The starting design was a 125-residue nanobody, modelled with its CDR2 and CDR3 loops against the small subunit of nitrite reductase (NAD(P)H) from Dietzia.

Target sequence: MGRRAPRRDRRLPGRRLIPGRGVAALLPDGRQVAVYKIDDDEVRALCNIDPVARAAVMSRGLVGDRAGEPAVISPIGKQAYALADGRGLDDPSHGLSVFPARVAADGTVFVATQPAVRHARVIAA

Starting binder: QVQLVESGGGLVQTGGSLRLSCAASGRTISDLTVGWFRQAPGKEREFVSSIRWKRSWTFYANSVKGRFTISRDNAKNTVYLQMNSLKAEDTAVYYCAAAKTKSWSGLPPDEVDYWGQGTQVTVSS

Predicted structure:
Amino acid sequence: MGRRAPRRDRRLPGRRLIPGRGVAALLPDGRQVAVYKIDDDEVRALCNIDPVARAAVMSRGLVGDRAGEPAVISPIGKQAYALADGRGLDDPSHGLSVFPARVAADGTVFVATQPAVRHARVIAA
Amino acid sequence: QVQLVESGGGLVQTGGSLRLSCAASGRTISDLTVGWFRQAPGKEREFVSSIRWKRSWTFYANSVKGRFTISRDNAKNTVYLQMNSLKAEDTAVYYCAAAKTKSWSGLPPDEVDYWGQGTQVTVSS
């Protein structure tokens, strides 16, 4: 096989995303990301593995805030992580890597294959 | 066409408090980010705080976190900046700003669509 240039983006059809909801996506390197639709033209992507629960559940998390700071809350451990930089708002020793993501004019969602903000990788149990 | 009118500036002692107001008029601003910048003499204009009107999501520069609080009153179409524990370095002209652009890290100055006239805040020892 002549190897194609490595993809810099993971594509998702935008019609699968519902505002306020997340979906999981698998990146080429095996990482799972949770992609949340905020509004029709706005998405956010963070690691799907909750480092406290050690489970790939963040795509089922609740998008909201802690005292006005935008956050996603784990469906299991109730840990909140900042949407801007992924830091744990309840436990700063944990965080979710944050991946650049955008919505194209045709509704296609692109997620970068490398994080812009890094936190320690945790392998789901 | 949004008009922004700041008020509440003045002279205050170090450690004191002041509340700025920014009244918006001209149209519904429910899809905007509204916030504050400041400019001290001889320095570049810098981001202070912003709020996404629709979700009440707030953003702060690190230099003001824990001391300043941004809020909104939807009925009055007004944004407030409560400034506590004021320091000499908070002395500046404070500008209200509004943008159509949605950002996860505050409000980029080159994306501001509307500026207010500014109100002076002076913190004396």
């Amino acid at each position: 096989m002549g190897r194609r240039a490595p993809r810099r983006d993971r594509r998702l059809p935008g019609r699968r995303l519902i505002p306020g909801r997340g979906v999981a996506a698998l990146l080429p390197d095996g990482r799972q990301v949770a992609v949340y639709k905020i509004d029709d033209d706005e998405v956010r992507a963070l690691c799907n593995i909750d480092p406290v629960a050690r489970a790939a559940v963040m795509s089922r998390g609740l998008v909201g805030d802690r005292a006005g700071e935008p956050a996603v809350i784990s469906p299991i451990g109730k840990q909140a992580y900042a949407l801007a930089d992924g830091r744990g708002l309840d436990d700063p020793s944990h965080g979710l890597s944050v991946f650049p993501a955008r919505v194209a004019a045709d509704g296609t969602v692109f997620v970068a294959t490398q994080p812009a903000v890094r936190h320690a990788r945790v392998i789901a149990a | 066409q949004v008009q922004l009118v700041e008020s509440g500036g003045g002279l205050v002692q170090t450690g004191g408090s002041l509340r700025l107001s920014c009244a918006a008029s001209g149209r519904t601003i429910s899809d905007l980010t509204v916030g504050w910048f400041r400019q001290a003499p001889g320095k570049e204009r810098e981001f202070v705080s912003s709020i996404r009107w629709k979700r009440s999501w707030t953003f702060y520069a690190n230099s003001v976190k824990g001391r300043f609080t941004i809020s909104r009153d939807n009925a009055k179409n007004t944004v407030y900046l409560q400034m506590n524990s004021l320091k000499a370095e908070d002395t500046a002209v404070y500008y209200c700003a509004a943008a159509k652009t949605k950002s996860w890290s505050g409000l980029p100055p080159d994306e501001v669509d509307y500026w207010g006239q500014g109100t002076q805040v002076t913190v004396s020892s």

All structures and binding changes here were computational predictions, not observations. Numbering runs sequentially along each chain, without an antibody scheme.

In CDR2, Arg52 and Lys54 formed salt bridges with the target's Glu42 and Asp39, respectively, while Trp57 lay against its Ile38, Val63 and Pro70. In CDR3, Lys102 also paired with Asp39, and Trp104 covered the target's Ile38, Glu42, Arg44, Pro70 and Leu83. Each variant was built on and compared with the best design so far, called the reference.

## Variant 1: R55Q

The binder's Arg55, in CDR2, rested on target Ile38 and hydrogen-bonded to its backbone. Once R55Q was introduced, the binder was predicted to bind far more tightly, and this became the reference. Gln55 only grazed target Ile38 and Asp39, so the contacts did not explain the gain.

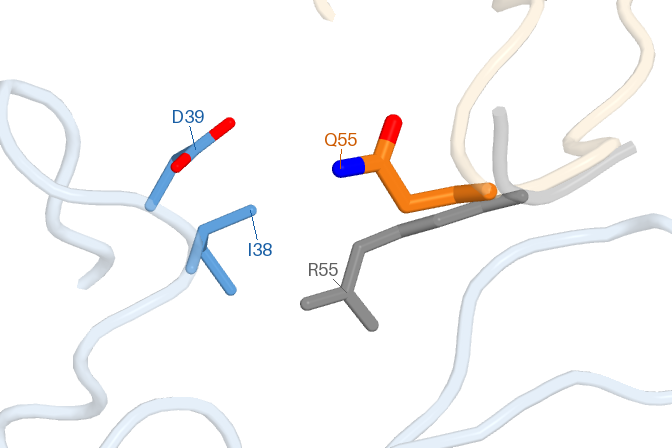
R55Q beside target Ile38 and Asp39, with the old side chain gray, the new one orange and target residues blue. The close-ups each come from a single predicted structure, whose polar contacts are dashed; the text counts only contacts that most of the models share.

## Variant 2: V34L

Val34, in CDR1, had no stable contact with the target. With V34L, the binder appeared in the model to bind far less tightly. No reliable pose emerged; perhaps the larger side chain disturbed the packing that supported the binding loops.

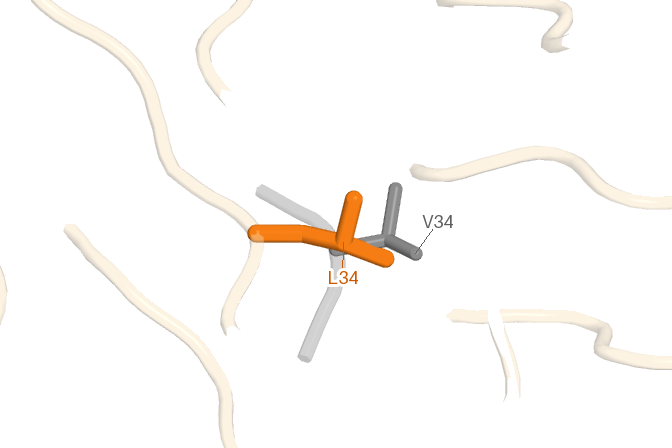
V34L, with no target residue near enough to draw.

## Variant 3: S105T

Ser105, in CDR3, made no lasting target contact. In terms of predicted binding, S105T was neither a clear gain nor a loss, and the reference stayed. Threonine's extra methyl group apparently found nothing to engage on the target.

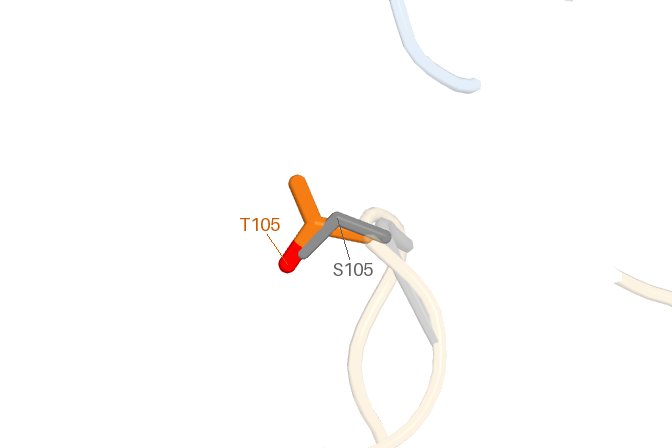
S105T, with no target residue in drawing range.

## Variant 4: R52E, K54Y and F59L

In CDR2, Arg52 and Lys54 paired with target Glu42 and Asp39, and Phe59 leaned on target Pro70. Once all three substitutions were made, the binder was expected to bind far more loosely. It could not be placed with confidence. Removing two positive charges and adding a negative one near Glu42 probably hurt, though no substitution was isolated.

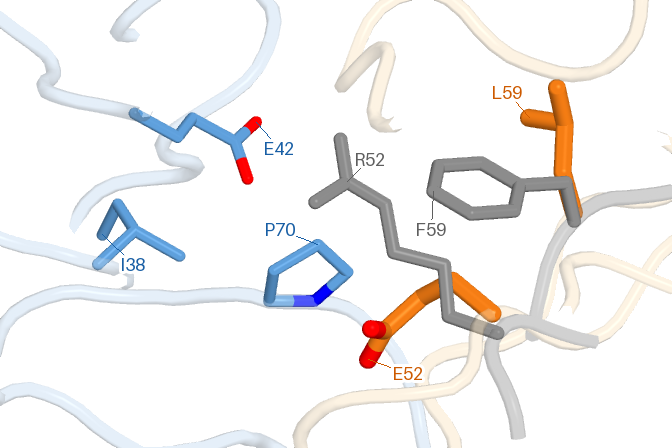
F59L and R52E laid onto the earlier pose, with target Ile38, Glu42 and Pro70.

## Variant 5: S56G

Ser56, in CDR2, only brushed target Gly68. With S56G, the binder was predicted to bind more tightly, giving a new reference. Gly56 touched Gly68 just as lightly, so the contacts offered no explanation. Glycine permits unusual backbone angles and may have eased the turn before the binder's Trp57.

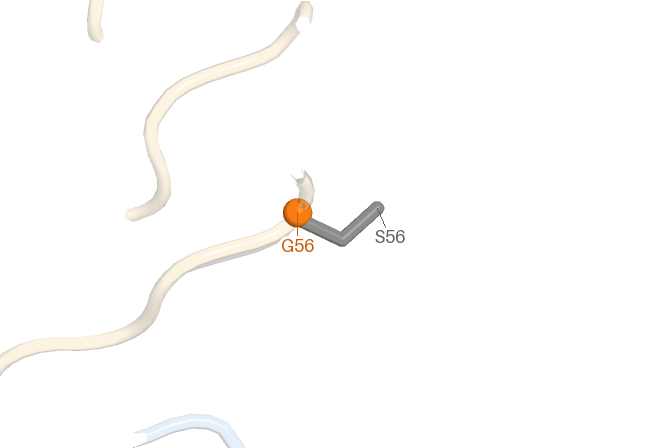
S56G, with no target residue close enough to show.

## Variant 6: S105T

Ser105 still had no steady target contact when S105T was tried on the new reference. In computed binding, the substitution left things about level, and it was not kept. Thr105 gained no contact. The binder's Lys102 lost its salt bridge to target Asp39, suggesting that this pairing mattered little.

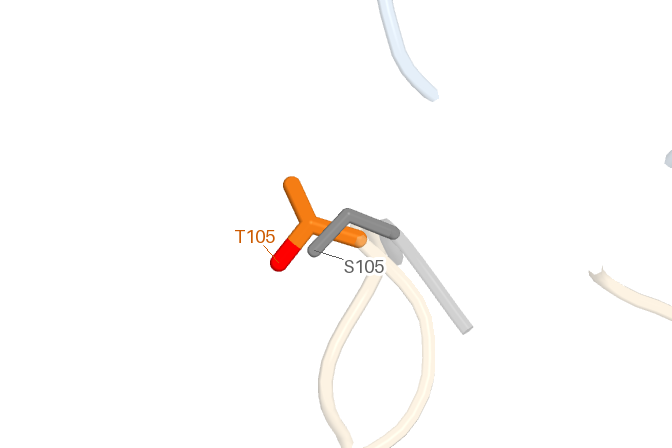
S105T, again with no target residue near enough to draw.

## Variant 7: T58L, F59M and P108K

In CDR2, Thr58 hydrogen-bonded to the backbone of target Gly68, and Phe59 lay on target Pro70; Pro108, in CDR3, had no stable contact. Once these substitutions were in place, the modelled binder held the target more tightly, and all three were carried forward.

Leu58 kept the backbone-to-backbone hydrogen bond and also packed against Gly68. Met59 and Lys108 made no steady contacts, and the binder's Lys102 lost salt bridges to target Asp39 and Asp41. Leucine's packing may have helped, but the credit could not be divided.

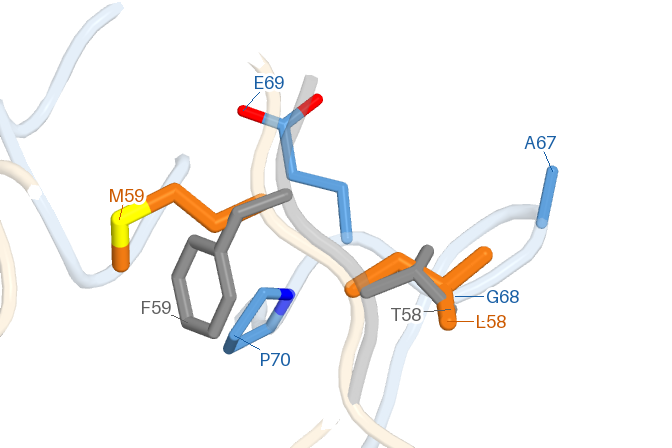
T58L and F59M beside target Ala67, Gly68, Glu69 and Pro70.

## Variant 8: R52I, K54D and G56Q

The binder's Arg52 and Lys54 still bridged to target Glu42 and Asp39, while Gly56 skimmed target Gly68. With these substitutions, predicted binding was far weaker. The pose changed: Ile52 and Asp54 had no lasting contacts, and Gln56 lay against target Ala67, forming a backbone hydrogen bond. Lost charge complementarity was again a plausible cause, although the three effects were inseparable.

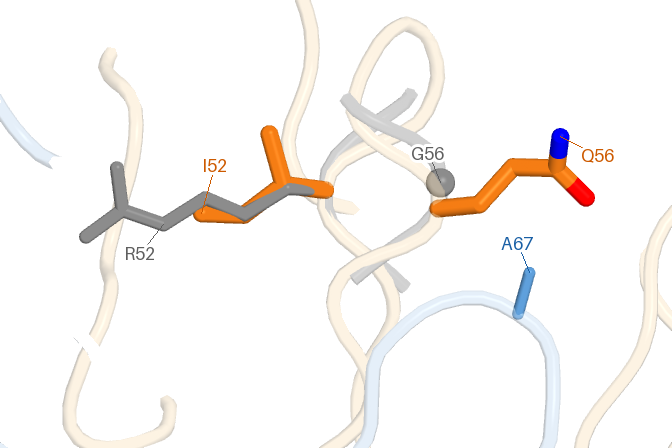
G56Q and R52I with target Ala67, the old binder laid onto the new pose.

## Variant 9: W104E

Trp104, in CDR3, hydrogen-bonded to target Glu42 and covered Arg44, Pro70, Leu83 and Ala84. In terms of predicted binding, W104E was a large step backward. Glu104 formed a salt bridge with Arg44 and still touched the three nonpolar residues, but the bond to Glu42 disappeared. Elsewhere, the binder's Arg52 came close to the like-charged Arg44, and its Trp57 traded target Asp65 for Leu83. A carboxylate probably suited this partly hydrophobic surface much less than a broad indole ring.

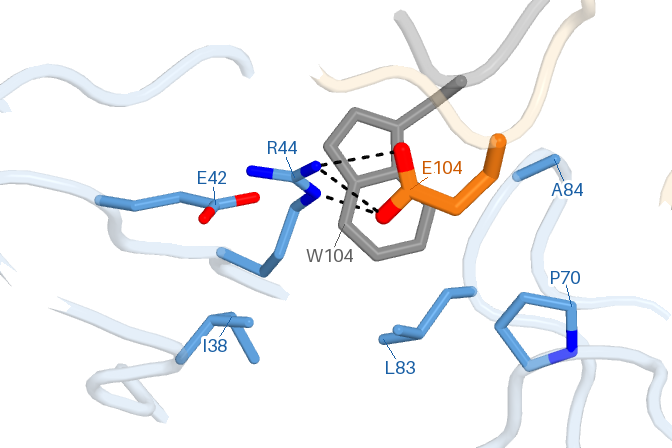
W104E among target Ile38, Glu42, Arg44, Pro70, Leu83 and Ala84.

## Variant 10: W57Y

Trp57, in CDR2, spanned target Ile38, Val63, Asp65 and Pro70. Once W57Y was made, the binder was computed to bind far more loosely. Tyr57 retained only Pro70, and a new hydrogen bond from binder Gln55 to target Asp39 did not compensate. The smaller, more polar ring probably covered the patch poorly.

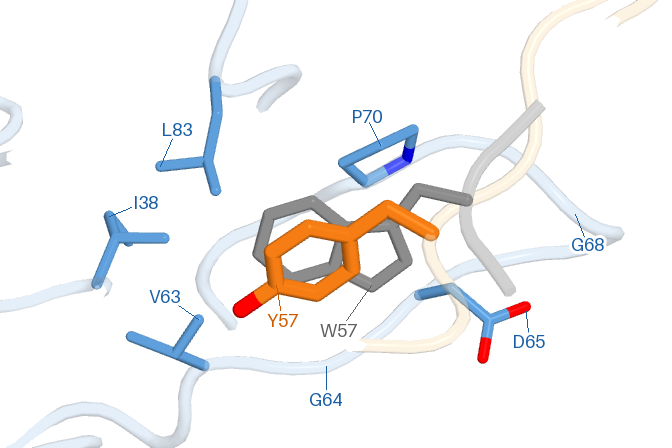
W57Y with target residues including Ile38, Val63, Asp65 and Pro70.

## Variant 11: L58F

The binder's Leu58 sat against target Gly68, their backbones hydrogen-bonded. With L58F, the binder appeared in the model to bind less tightly. Phe58 kept that bond and spread across target Ala67, Gly68 and Glu69, but binder Trp57 lost target Val63. The bulkier ring may have nudged its neighbour out of position.

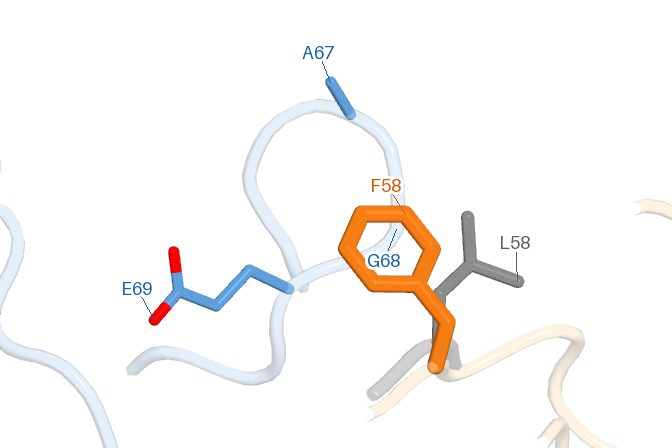
L58F beside target Ala67, Gly68 and Glu69.

## Variant 12: L58I

L58I replaced the same leucine, resting on target Gly68, with its isomer. For predicted binding, this was a step back from the reference. Ile58 made the same contacts, leaving the loss unexplained, though branching nearer the backbone may have fitted less comfortably.

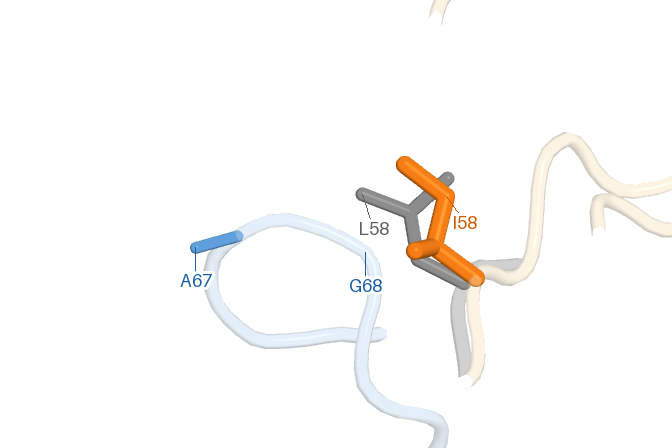
L58I beside target Ala67 and Gly68.

## Variant 13: W57T

W57T put a small polar residue where the binder's Trp57 met target Ile38, Val63, Asp65 and Pro70. Once it was introduced, binding was expected to be far looser. The model settled on no dependable pose, plausibly because threonine could not replace the indole's broad surface.

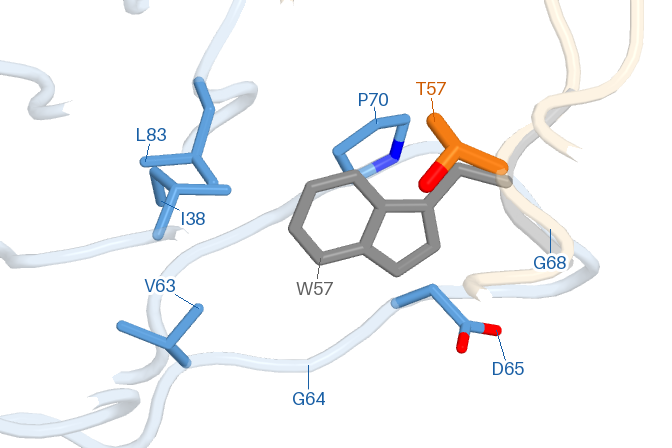
W57T laid onto the earlier pose, with target residues including Ile38, Val63 and Pro70.

## Variant 14: W57F

W57F offered a nonpolar ring to the same patch beneath the binder's Trp57. With this substitution, the binder was predicted to bind far less tightly. Phe57 reached target Ile38, Val63, Gly64 and Pro70, but binder Leu58 lost both its hydrogen bond and its packing with target Gly68. New contacts from the binder's Gln55, Met59 and Tyr60 did not make up the difference. Together, the three replacements suggested that tryptophan's size and shape let it cover the patch while preserving the neighbouring backbone pairing.

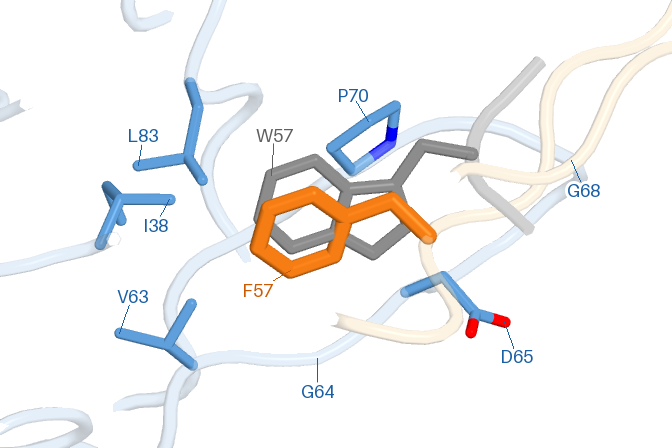
W57F with target residues including Ile38, Val63, Gly64 and Pro70.

## Variant 15: R52F

The binder's Arg52 formed a salt bridge with target Glu42. In terms of computed binding, R52F was a large step backward, and no trustworthy pose was found. Phenylalanine cannot form a salt bridge, so this single substitution supported the inference that Arg52's charge mattered.

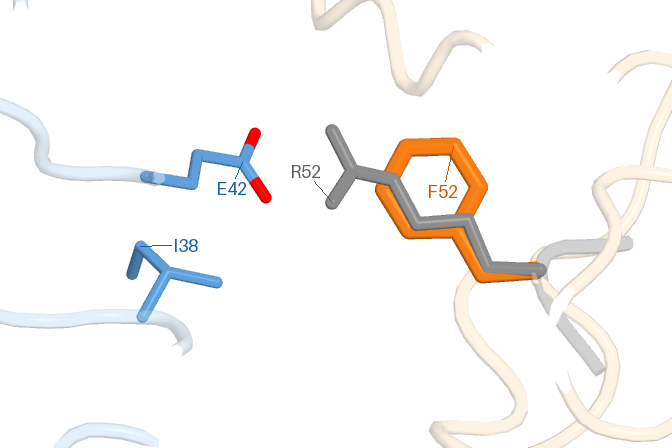
R52F laid onto the earlier pose, with target Ile38 and Glu42.

## What the predictions favored

The best design was variant 7, carrying R55Q, S56G, T58L, F59M and P108K. It was predicted to bind far better than the start, with moderate confidence in its interface.

Final binder: QVQLVESGGGLVQTGGSLRLSCAASGRTISDLTVGWFRQAPGKEREFVSSIRWKQGWLMYANSVKGRFTISRDNAKNTVYLQMNSLKAEDTAVYYCAAAKTKSWSGLKPDEVDYWGQGTQVTVSS

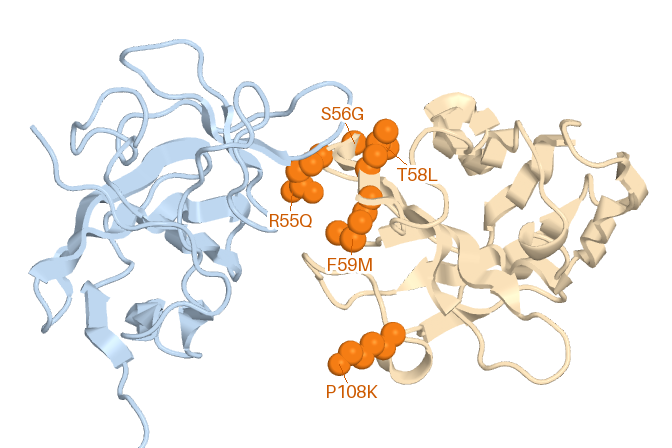
The final complex, with the target pale blue, the binder pale orange and side chains changed from the start as orange spheres.

The predictions favored two binder tryptophans: Trp57 across target Ile38, Val63 and Pro70, and Trp104 over Arg44, Pro70 and Leu83, hydrogen-bonded to Glu42. They favored positive charges facing the target's acids, with Arg52 at Glu42 and, less certainly because it was never changed alone, Lys54 at Asp39. At binder position 58, leucine suited the backbone pairing with target Gly68 better than isoleucine or phenylalanine. Glutamine at 55 and glycine at 56 helped despite minimal contact. The changes to avoid were shrinking either tryptophan, neutralizing or reversing the charges at 52 and 54, and enlarging Val34 to leucine.